# Redesigning a minibinder against Immunity protein 53

The binder covers a mixed aromatic and acidic surface of Immunity protein 53 from Pseudomonadota, running from a group of strands across neighboring helices to the hydrophobic tail of the chain.

Target sequence, possibly one domain of the protein: MKQFNSLSELLNNSHYLNHNEWIYTNLDLWHQNPNDCIFYYITDDYINNLNDDEVYLDDEGLEMPIAVQSLNLGSFLIIGEIAYIYDKNDKNIDKTIDEINHYREFDGFL

Starting minibinder, 84 residues: RRRRRGEEDELEKFLRGVRPLIFQIEREDEEAGVPETPEAQARRVRRLRERMREHLPDAAEGDELVDRVVELYARLLAEREEAQ

Predicted structure:
């Protein structure tokens, strides 16, 4: 499990991450202030190797690490989508945030 | 390790695994300059079905899940056109 303290930090490290894996963040905080968000890279392999007392079931019925339960995390985007949006907007963070919001509402497959 | 019980939870896990495939297919068409036409959308749906079968178990339950995903993706495409 990896933690990134800003969207910019995540983007700068995305080439070392599996583009098919999910990023998680506090979605309520994202809607309030994207610049305050912390992002979590949690792979299926990481979760599958946890013991039964190390997981909880989230609102969607997915097993998640109990260590992050108090953070109220939700599914944000996959790495590939974030990297694509960043490059498409010439690596401009503010434009990337706007495009992420549009993508999450209209273009992402749920 | 542990698998969620229930049909609804299995579908959601499957959908999360399919999302990268859909993203890849759409980027391939965009990079190739394919115009957004009904014919192009139909070909994209066929490619999605093929890739799901390559990447996911080929069990009887898998075929049902593939059909449900294809239906959901077709709905997404229709909603995108309506929003434009």
């Amino acid at each position: 499990m990896k933690q990134f303290n800003s969207l910019s930090e995540l983007l700068n490290n995305s080439h070392y991450l599996n583009h098919n894996e999910w990023i998680y963040t506090n979605l309520d905080l994202w809607h309030q202030n994207p610049n305050d968000c912390i992002f979590y890279y949690i792979t299926d392999d990481y979760i599958n190797n946890l013991n039964d007392d190390e997981v909880y079931l989230d609102d969607e019925g997915l097993e998640m690490p109990i260590a992050v339960q108090s953070l109220n995390l939700g599914s944000f985007l996959i790495i590939g989508e974030i990297a694509y949006i960043y490059d498409k907007n010439d690596k401009n963070i503010d434009k990337t945030i706007d495009e992420i919001n549009h993508y999450r509402e209209f273009d992402g497959f749920l | 390790r542990r698998r969620r019980r229930g049909e609804e939870d299995e579908l959601e896990k499957f959908l999360r695994g399919v999302r990268p495939l859909i993203f890849q297919i759409e980027r391939e068409d965009e990079e190739a300059g394919v115009p957004e036409t009904p014919e192009a959308q139909a070909r994209r749906v066929r490619r999605l079905r093929e890739r799901m079968r390559e990447h996911l178990p080929d069990a009887a339950e898998g075929d049902e899940l593939v059909d449900r995903v294809v239906e959901l993706y077709a709905r997404l495409l229709a909603e995108r056109e309506e929003a434009q």

Along binder helix 1, R16 lies against target W22 and L62, R19 forms a salt bridge with target E81, and F23 covers target G80, E81 and Y84. Binder L15, I22, V69, L72, Y73 and L76 surround target F109, while R80 in helix 3 pairs with target D107. All structures and binding effects here are computed estimates that await experimental confirmation.

## 1. R2G + R16F + R80Y

The R2G + R16F + R80Y variant is predicted to be a much weaker binder than the starting design. It cannot be placed reliably on the target. Phenylalanine cannot make R16's hydrogen bonds to target Y24 and S75, and tyrosine cannot keep R80's salt bridge, so either loss may contribute.

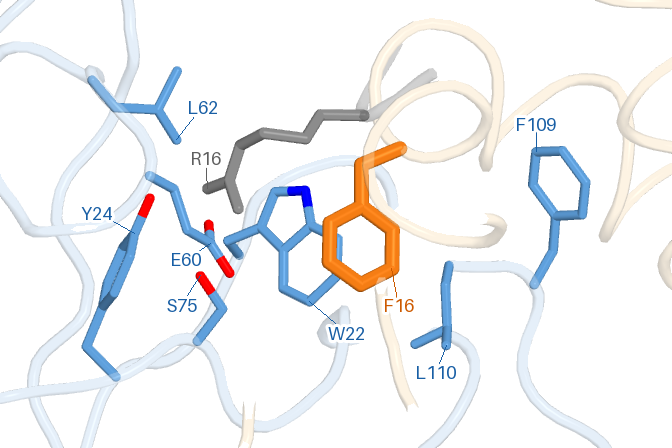
R16F laid onto the earlier pose, with the old side chain gray, the new one orange and target residues, including W22, Y24 and S75, blue. Throughout, dashed lines are the polar contacts of just the one model drawn; a bond that most other predictions lack is treated as absent in the text.

## 2. E30P + L72W + R80K

From what the model says, E30P + L72W + R80K likely diminishes binding. Binder position 30 loses its hydrogen bond to target Y84, position 72 leaves target F109, and K80 only grazes target D107. The binder also moves, perhaps because proline disturbs helix 1 or tryptophan needs more room.

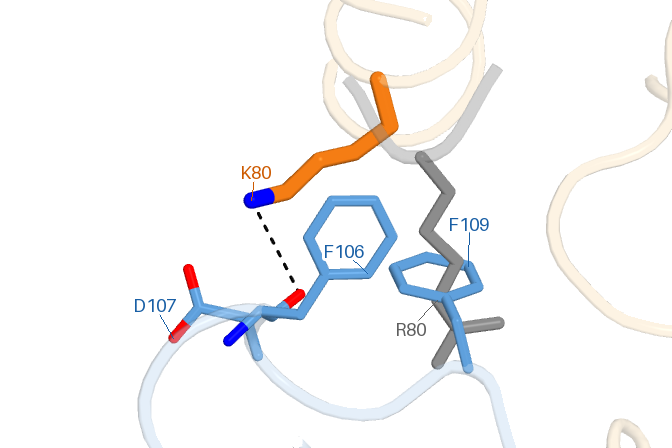
R80K beside target F106, D107 and F109.

## 3. F23L + E30K + L76R

For the F23L + E30K + L76R variant, we'd expect binding to be far weaker than the starting design's. No dependable complex emerges. Binder F23 and E30 both met target Y84, so removing the ring and reversing the charge may undermine that patch, though the effect of L76R cannot be separated out.

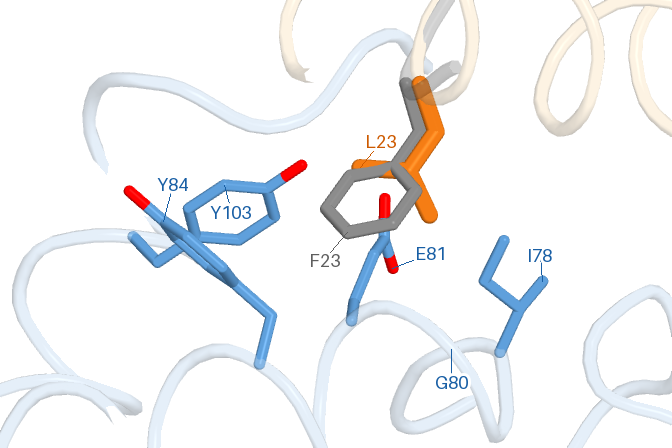
F23L laid onto the earlier pose, near target I78, G80, E81 and Y84.

## 4. L15M + R16L

The L15M + R16L variant is modelled as a much weaker binder than the starting design, and its placement is uncertain. Methionine preserves the hydrophobic character of L15, which touched target F109 and L110. The more drastic chemical change is leucine at 16, which cannot hydrogen-bond to target Y24 or S75.

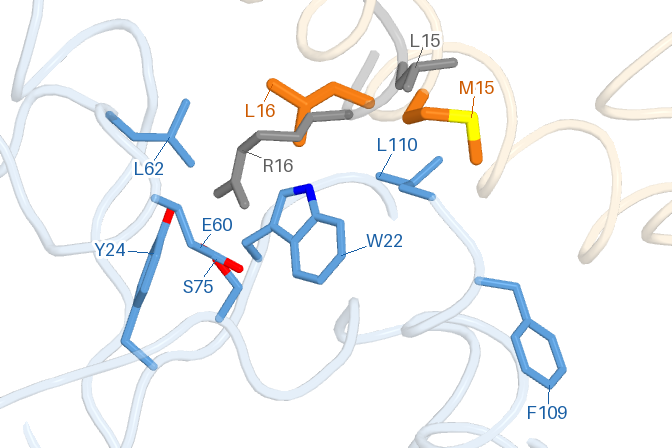
R16L and L15M with target W22, Y24, S75, F109 and L110.

## 5. E12A + R16H

According to the model, E12A + R16H likely enhances binding. Binder H16 keeps the hydrogen bond to target S75, adds backbone and side-chain hydrogen bonds to target W22, and nestles among target W22, Y24 and L62. A compact polar ring seems to suit this site, while A12 may relieve repulsion from target E60. Both substitutions carry forward into the best design so far.

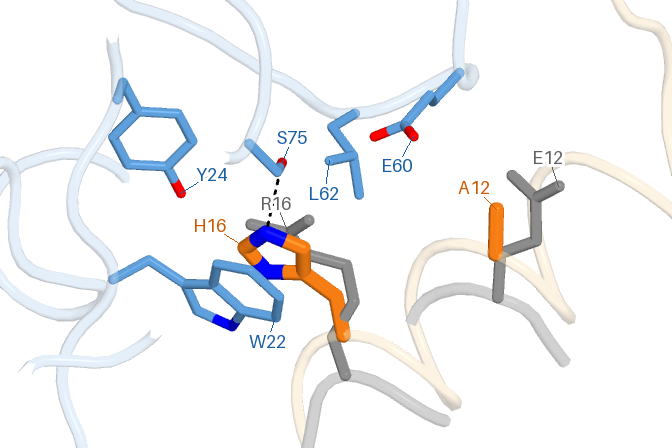
R16H and E12A with target W22, Y24, E60, L62 and S75.

## 6. R4G + A12I + R80V

With R4G + A12I + R80V, we'd expect far weaker binding than with the best design so far. Binder I12 leans on target E60, but G4 gives up a hydrogen bond to that residue's backbone, and V80 gives up one to the backbone of target D107. The binder repositions and loosens its hold on target F109.

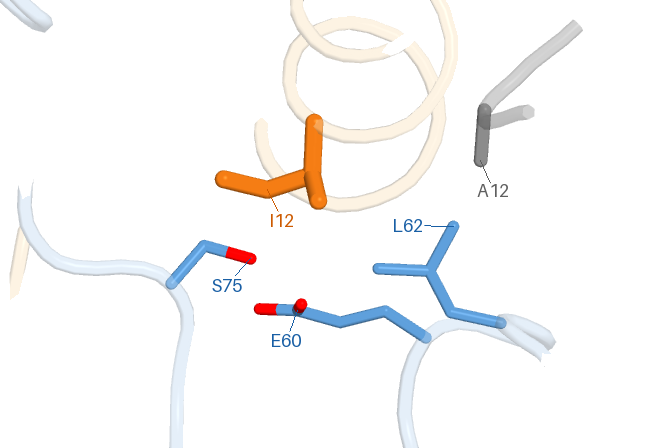
A12I near target E60, L62 and S75, with the old binder laid onto the new pose.

## 7. R19K + E79A

The R19K + E79A variant is predicted to be a weaker binder than the best design so far. Lysine keeps the salt bridge to target E81 but loses arginine's contacts with target I78, G108 and F109, including a backbone hydrogen bond. Binder position 79 has no lasting contact either way, which suggests that charge alone cannot replace arginine's broad guanidinium group at 19.

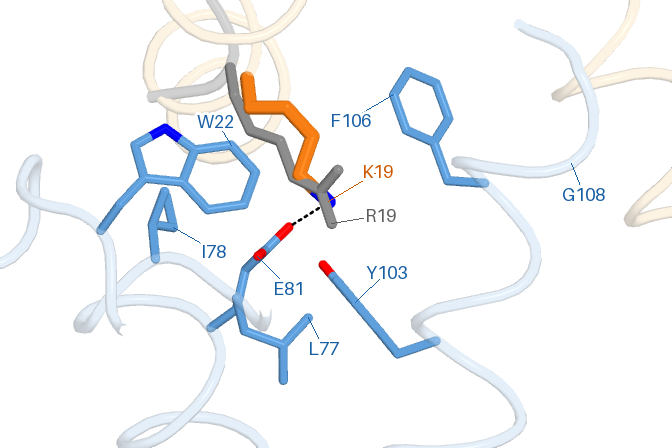
R19K among target W22, I78, E81 and G108.

## 8. F23Q + Q24R + V69T

The model indicates that F23Q + Q24R + V69T likely diminishes binding sharply. It finds no trustworthy arrangement. Binder F23 covered target I78, G80, E81 and Y84, and V69 met target F109, so polar replacements plausibly cost hydrophobic burial. Binder Q24 had only brushed target N20.

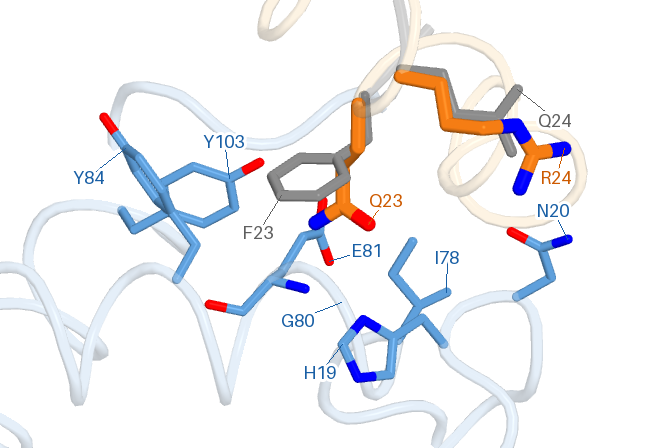
F23Q and Q24R laid onto the earlier pose, near target N20, I78, E81 and Y84.

## 9. H16Y + Y73W + L76I

For H16Y + Y73W + L76I, we'd expect binding to fall far below that of the best design so far. Binder Y16 hydrogen-bonds to target E60 and S75 but lacks histidine's bonds to target W22. Binder I76 stays on target F109, whereas W73 and V69 come away from it. The larger rings may be what displaces the binder.

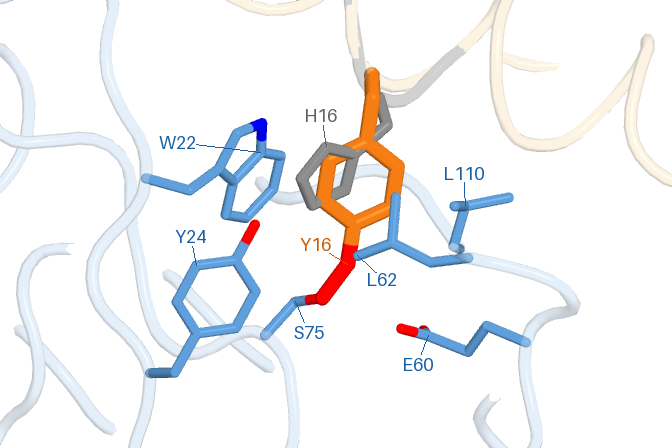
H16Y with target W22, Y24, E60, L62 and S75.

## 10. L15K + V69A

The L15K + V69A variant is computed to be a much weaker binder than the best design so far. Binder K15 trades target F109 for W22, L110 and a salt bridge with E60. In the altered pose, binder A69 and Y73 also lose target F109, and the new charge pair apparently fails to compensate.

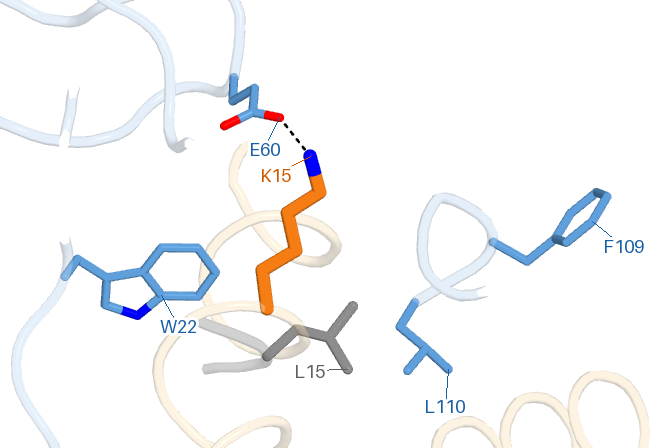
L15K with target W22, E60, F109 and L110.

## 11. H16M + R27T + V69L

From what the model says, H16M + R27T + V69L likely causes a large loss of binding. The complex is too uncertain to interpret. Methionine lacks the ring nitrogens that let H16 hydrogen-bond to target W22 and S75, and threonine may be too short to reach target Y84 as R27 did.

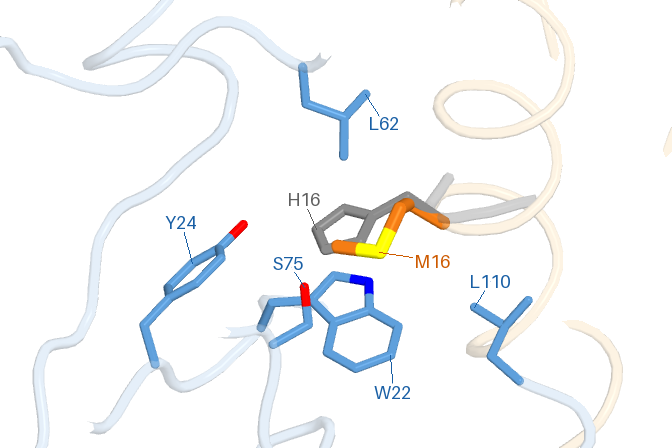
H16M with target W22, Y24, L62 and S75.

## 12. R3L + L15F + Q24S

We'd expect the R3L + L15F + Q24S variant to bind more weakly than the best design so far. Binder positions 3 and 24 give up only glancing contacts. Although hydrophobic, F15 does not retain leucine's contact with target F109, and binder I22 loses it too as the pose changes. Shape may therefore matter at 15.

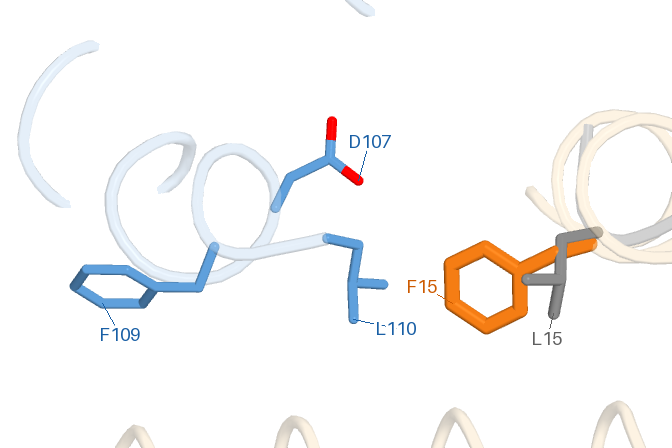
L15F near target D107, F109 and L110.

## 13. R3E + R80G

The R3E + R80G variant is predicted to be a far weaker binder than the best design so far. Glycine removes R80's hydrogen bond to the backbone of target D107 and may destabilize helix 3. Glutamate replaces an arginine that lay near target D59, possibly adding repulsion. The binder settles differently, with less contact to target F109.

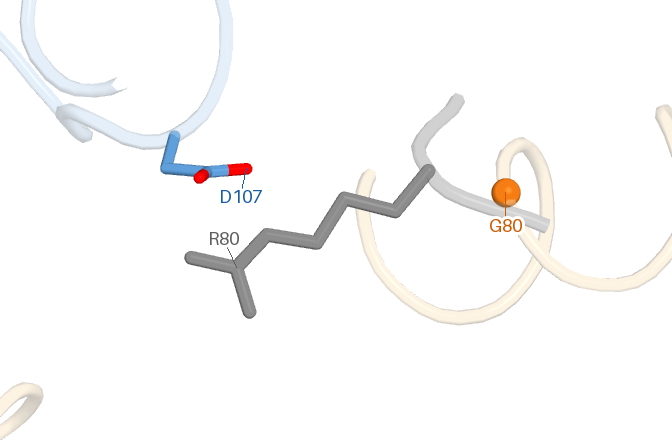
R80G beside target D107.

## 14. R3P + L15N + R80L

By the model's estimate, R3P + L15N + R80L likely diminishes binding greatly. Binder N15 leaves target F109 to touch L110 and hydrogen-bond to D107, while binder L80 loses the link to target D107 and P3 stays unengaged. As the binder moves, its H16 and R19 lose hydrogen bonds too, which may outweigh the gains.

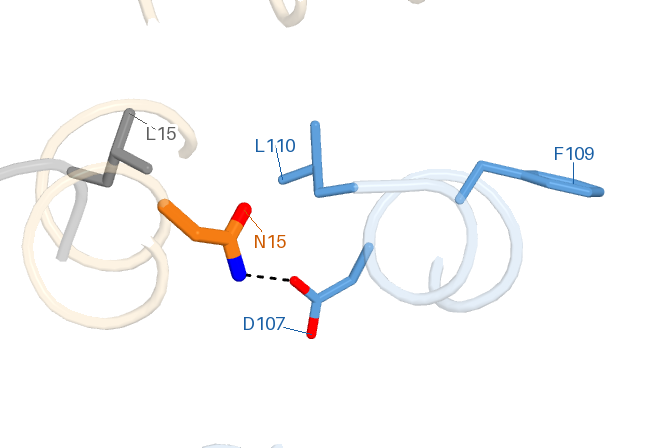
L15N with target D107, F109 and L110.

## 15. R1N + R5K + I25V

For the R1N + R5K + I25V variant, we'd expect binding to be stronger than that of the best design so far. None of these positions holds the target before or after, so direct contacts do not explain the result. Elsewhere, binder K13 reaches target G61, H16 gains a hydrogen bond to target Y24, and R19 switches its hydrogen bond from the backbone of target F109 to that of G108. This candidate becomes the best design so far.

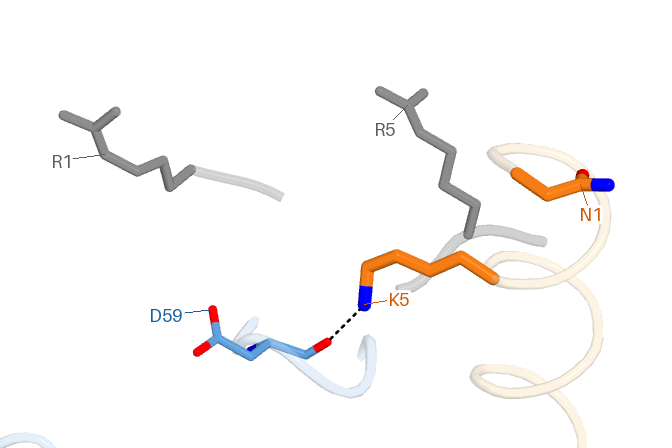
R1N and R5K near target D59, with the old binder laid onto the new pose.

## 16. D9Q + E30F

The D9Q + E30F variant is modelled as a much weaker binder than the best design so far. Binder position 9 moves from the edge of target E60 onto L57. Binder F30 still touches target Y84 but cannot accept its hydrogen bond. That loss may matter, as may binder K13 leaving target G61 and L62, and H16 losing its bond to target S75.

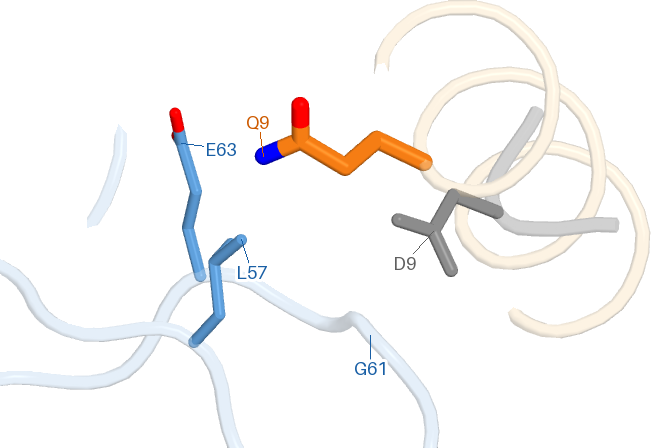
D9Q near target L57, G61 and E63, with the old binder laid onto the new pose.

## 17. D9E + R19G + F23Y

The model suggests that D9E + R19G + F23Y likely weakens binding severely. No reliable docking results. Glycine removes the entire side chain that linked target W22, E81 and the tail, making it a plausible cause. The added hydroxyl of Y23 could also fit poorly near target G80.

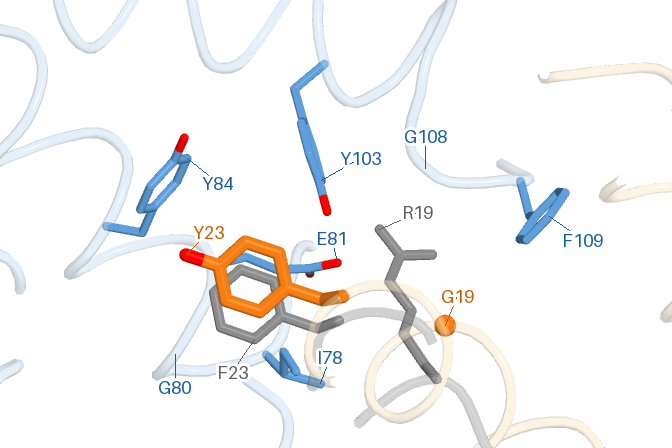
F23Y and R19G laid onto the earlier pose, near target G80, E81, Y84 and G108.

## 18. K13E + L76K + A83L

With K13E + L76K + A83L, we'd expect stronger binding than with the best design so far. Where binder L76 rested against target D107 and F109, K76 hydrogen-bonds to the backbones of target F106 and F109 and lies along L110. Lysine seems well matched here, offering both a hydrocarbon stem and an amine for exposed carbonyls. Binder L83 reaches target F106, which alanine did not, while E13 largely withdraws from target G61 and L62. All three substitutions are kept, though their separate contributions are unknown.

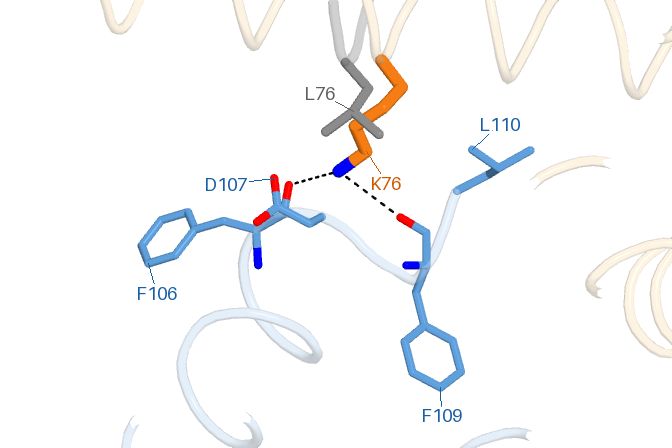
L76K with target F106, D107, F109 and L110.

## 19. D9Q + R19K + P57R

The D9Q + R19K + P57R variant is predicted to be a weaker binder than the best design so far. Binder Q9 trades target G61 for L57, and binder R57 stays off the interface. As in candidate 7, K19 keeps the salt bridge to target E81 but loses target G108 and F109, strengthening the inference that arginine's reach matters.

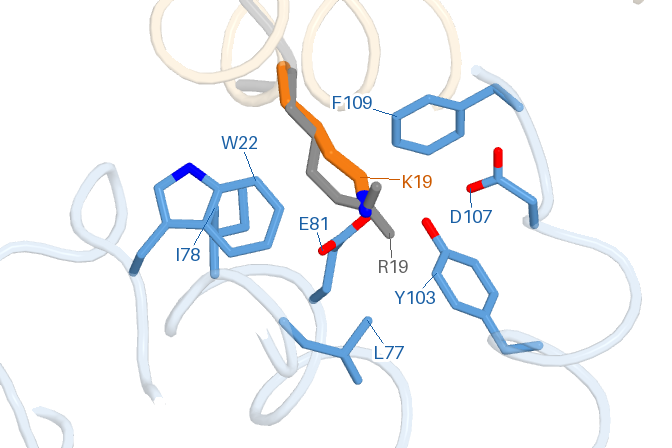
R19K among target W22, I78, E81 and F109.

## The best design and what the target wants

Candidate 18 is the best overall and is predicted to bind far better than the start. It carries R1N + R5K + E12A + K13E + R16H + I25V + L76K + A83L, and its interface is modelled with confidence.

Final sequence: NRRRKGEEDELAEFLHGVRPLIFQVEREDEEAGVPETPEAQARRVRRLRERMREHLPDAAEGDELVDRVVELYARKLAEREELQ

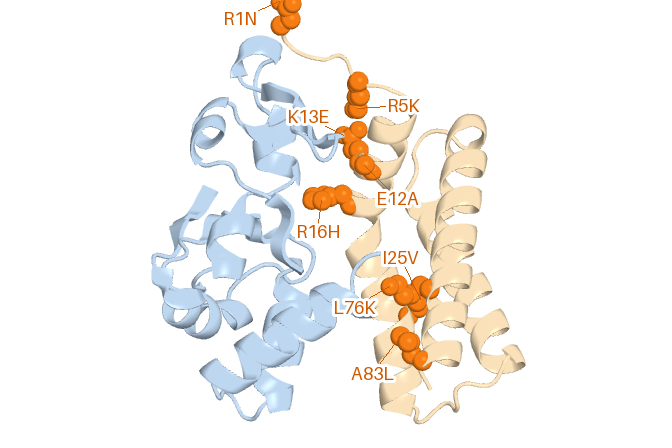
The whole final complex, with the target pale blue, the binder pale orange and side chains that differ from the start as orange spheres.

The predictions favor three anchors on binder helix 1. Histidine at 16 supplies a compact ring that hydrogen-bonds to target W22, Y24 and S75. Arginine at 19 pairs with target E81 while reaching the backbone of the tail. Phenylalanine at 23 covers target I78, G80, E81 and Y84, supported by a hydrogen-bond acceptor, glutamate, at binder position 30.

Around the target's tail, they favor a hydrophobic cradle of binder L15, I22, L72 and Y73, which holds target F109 at the start and L110 in the final model. Beside it, long hydrogen-bond donors, K76 and R80, engage the target backbone, and L83 covers target F106.

Candidates fare worse in the predictions when they carry nonpolar residues or tyrosine at 16, shorten R19, or replace L15, F23, E30 or R80. Because every substitution arrives with others, these preferences remain inferences. The recurring pattern is that new peripheral contacts do not make up for disturbing the helix 1 anchors or the grip on the target's tail.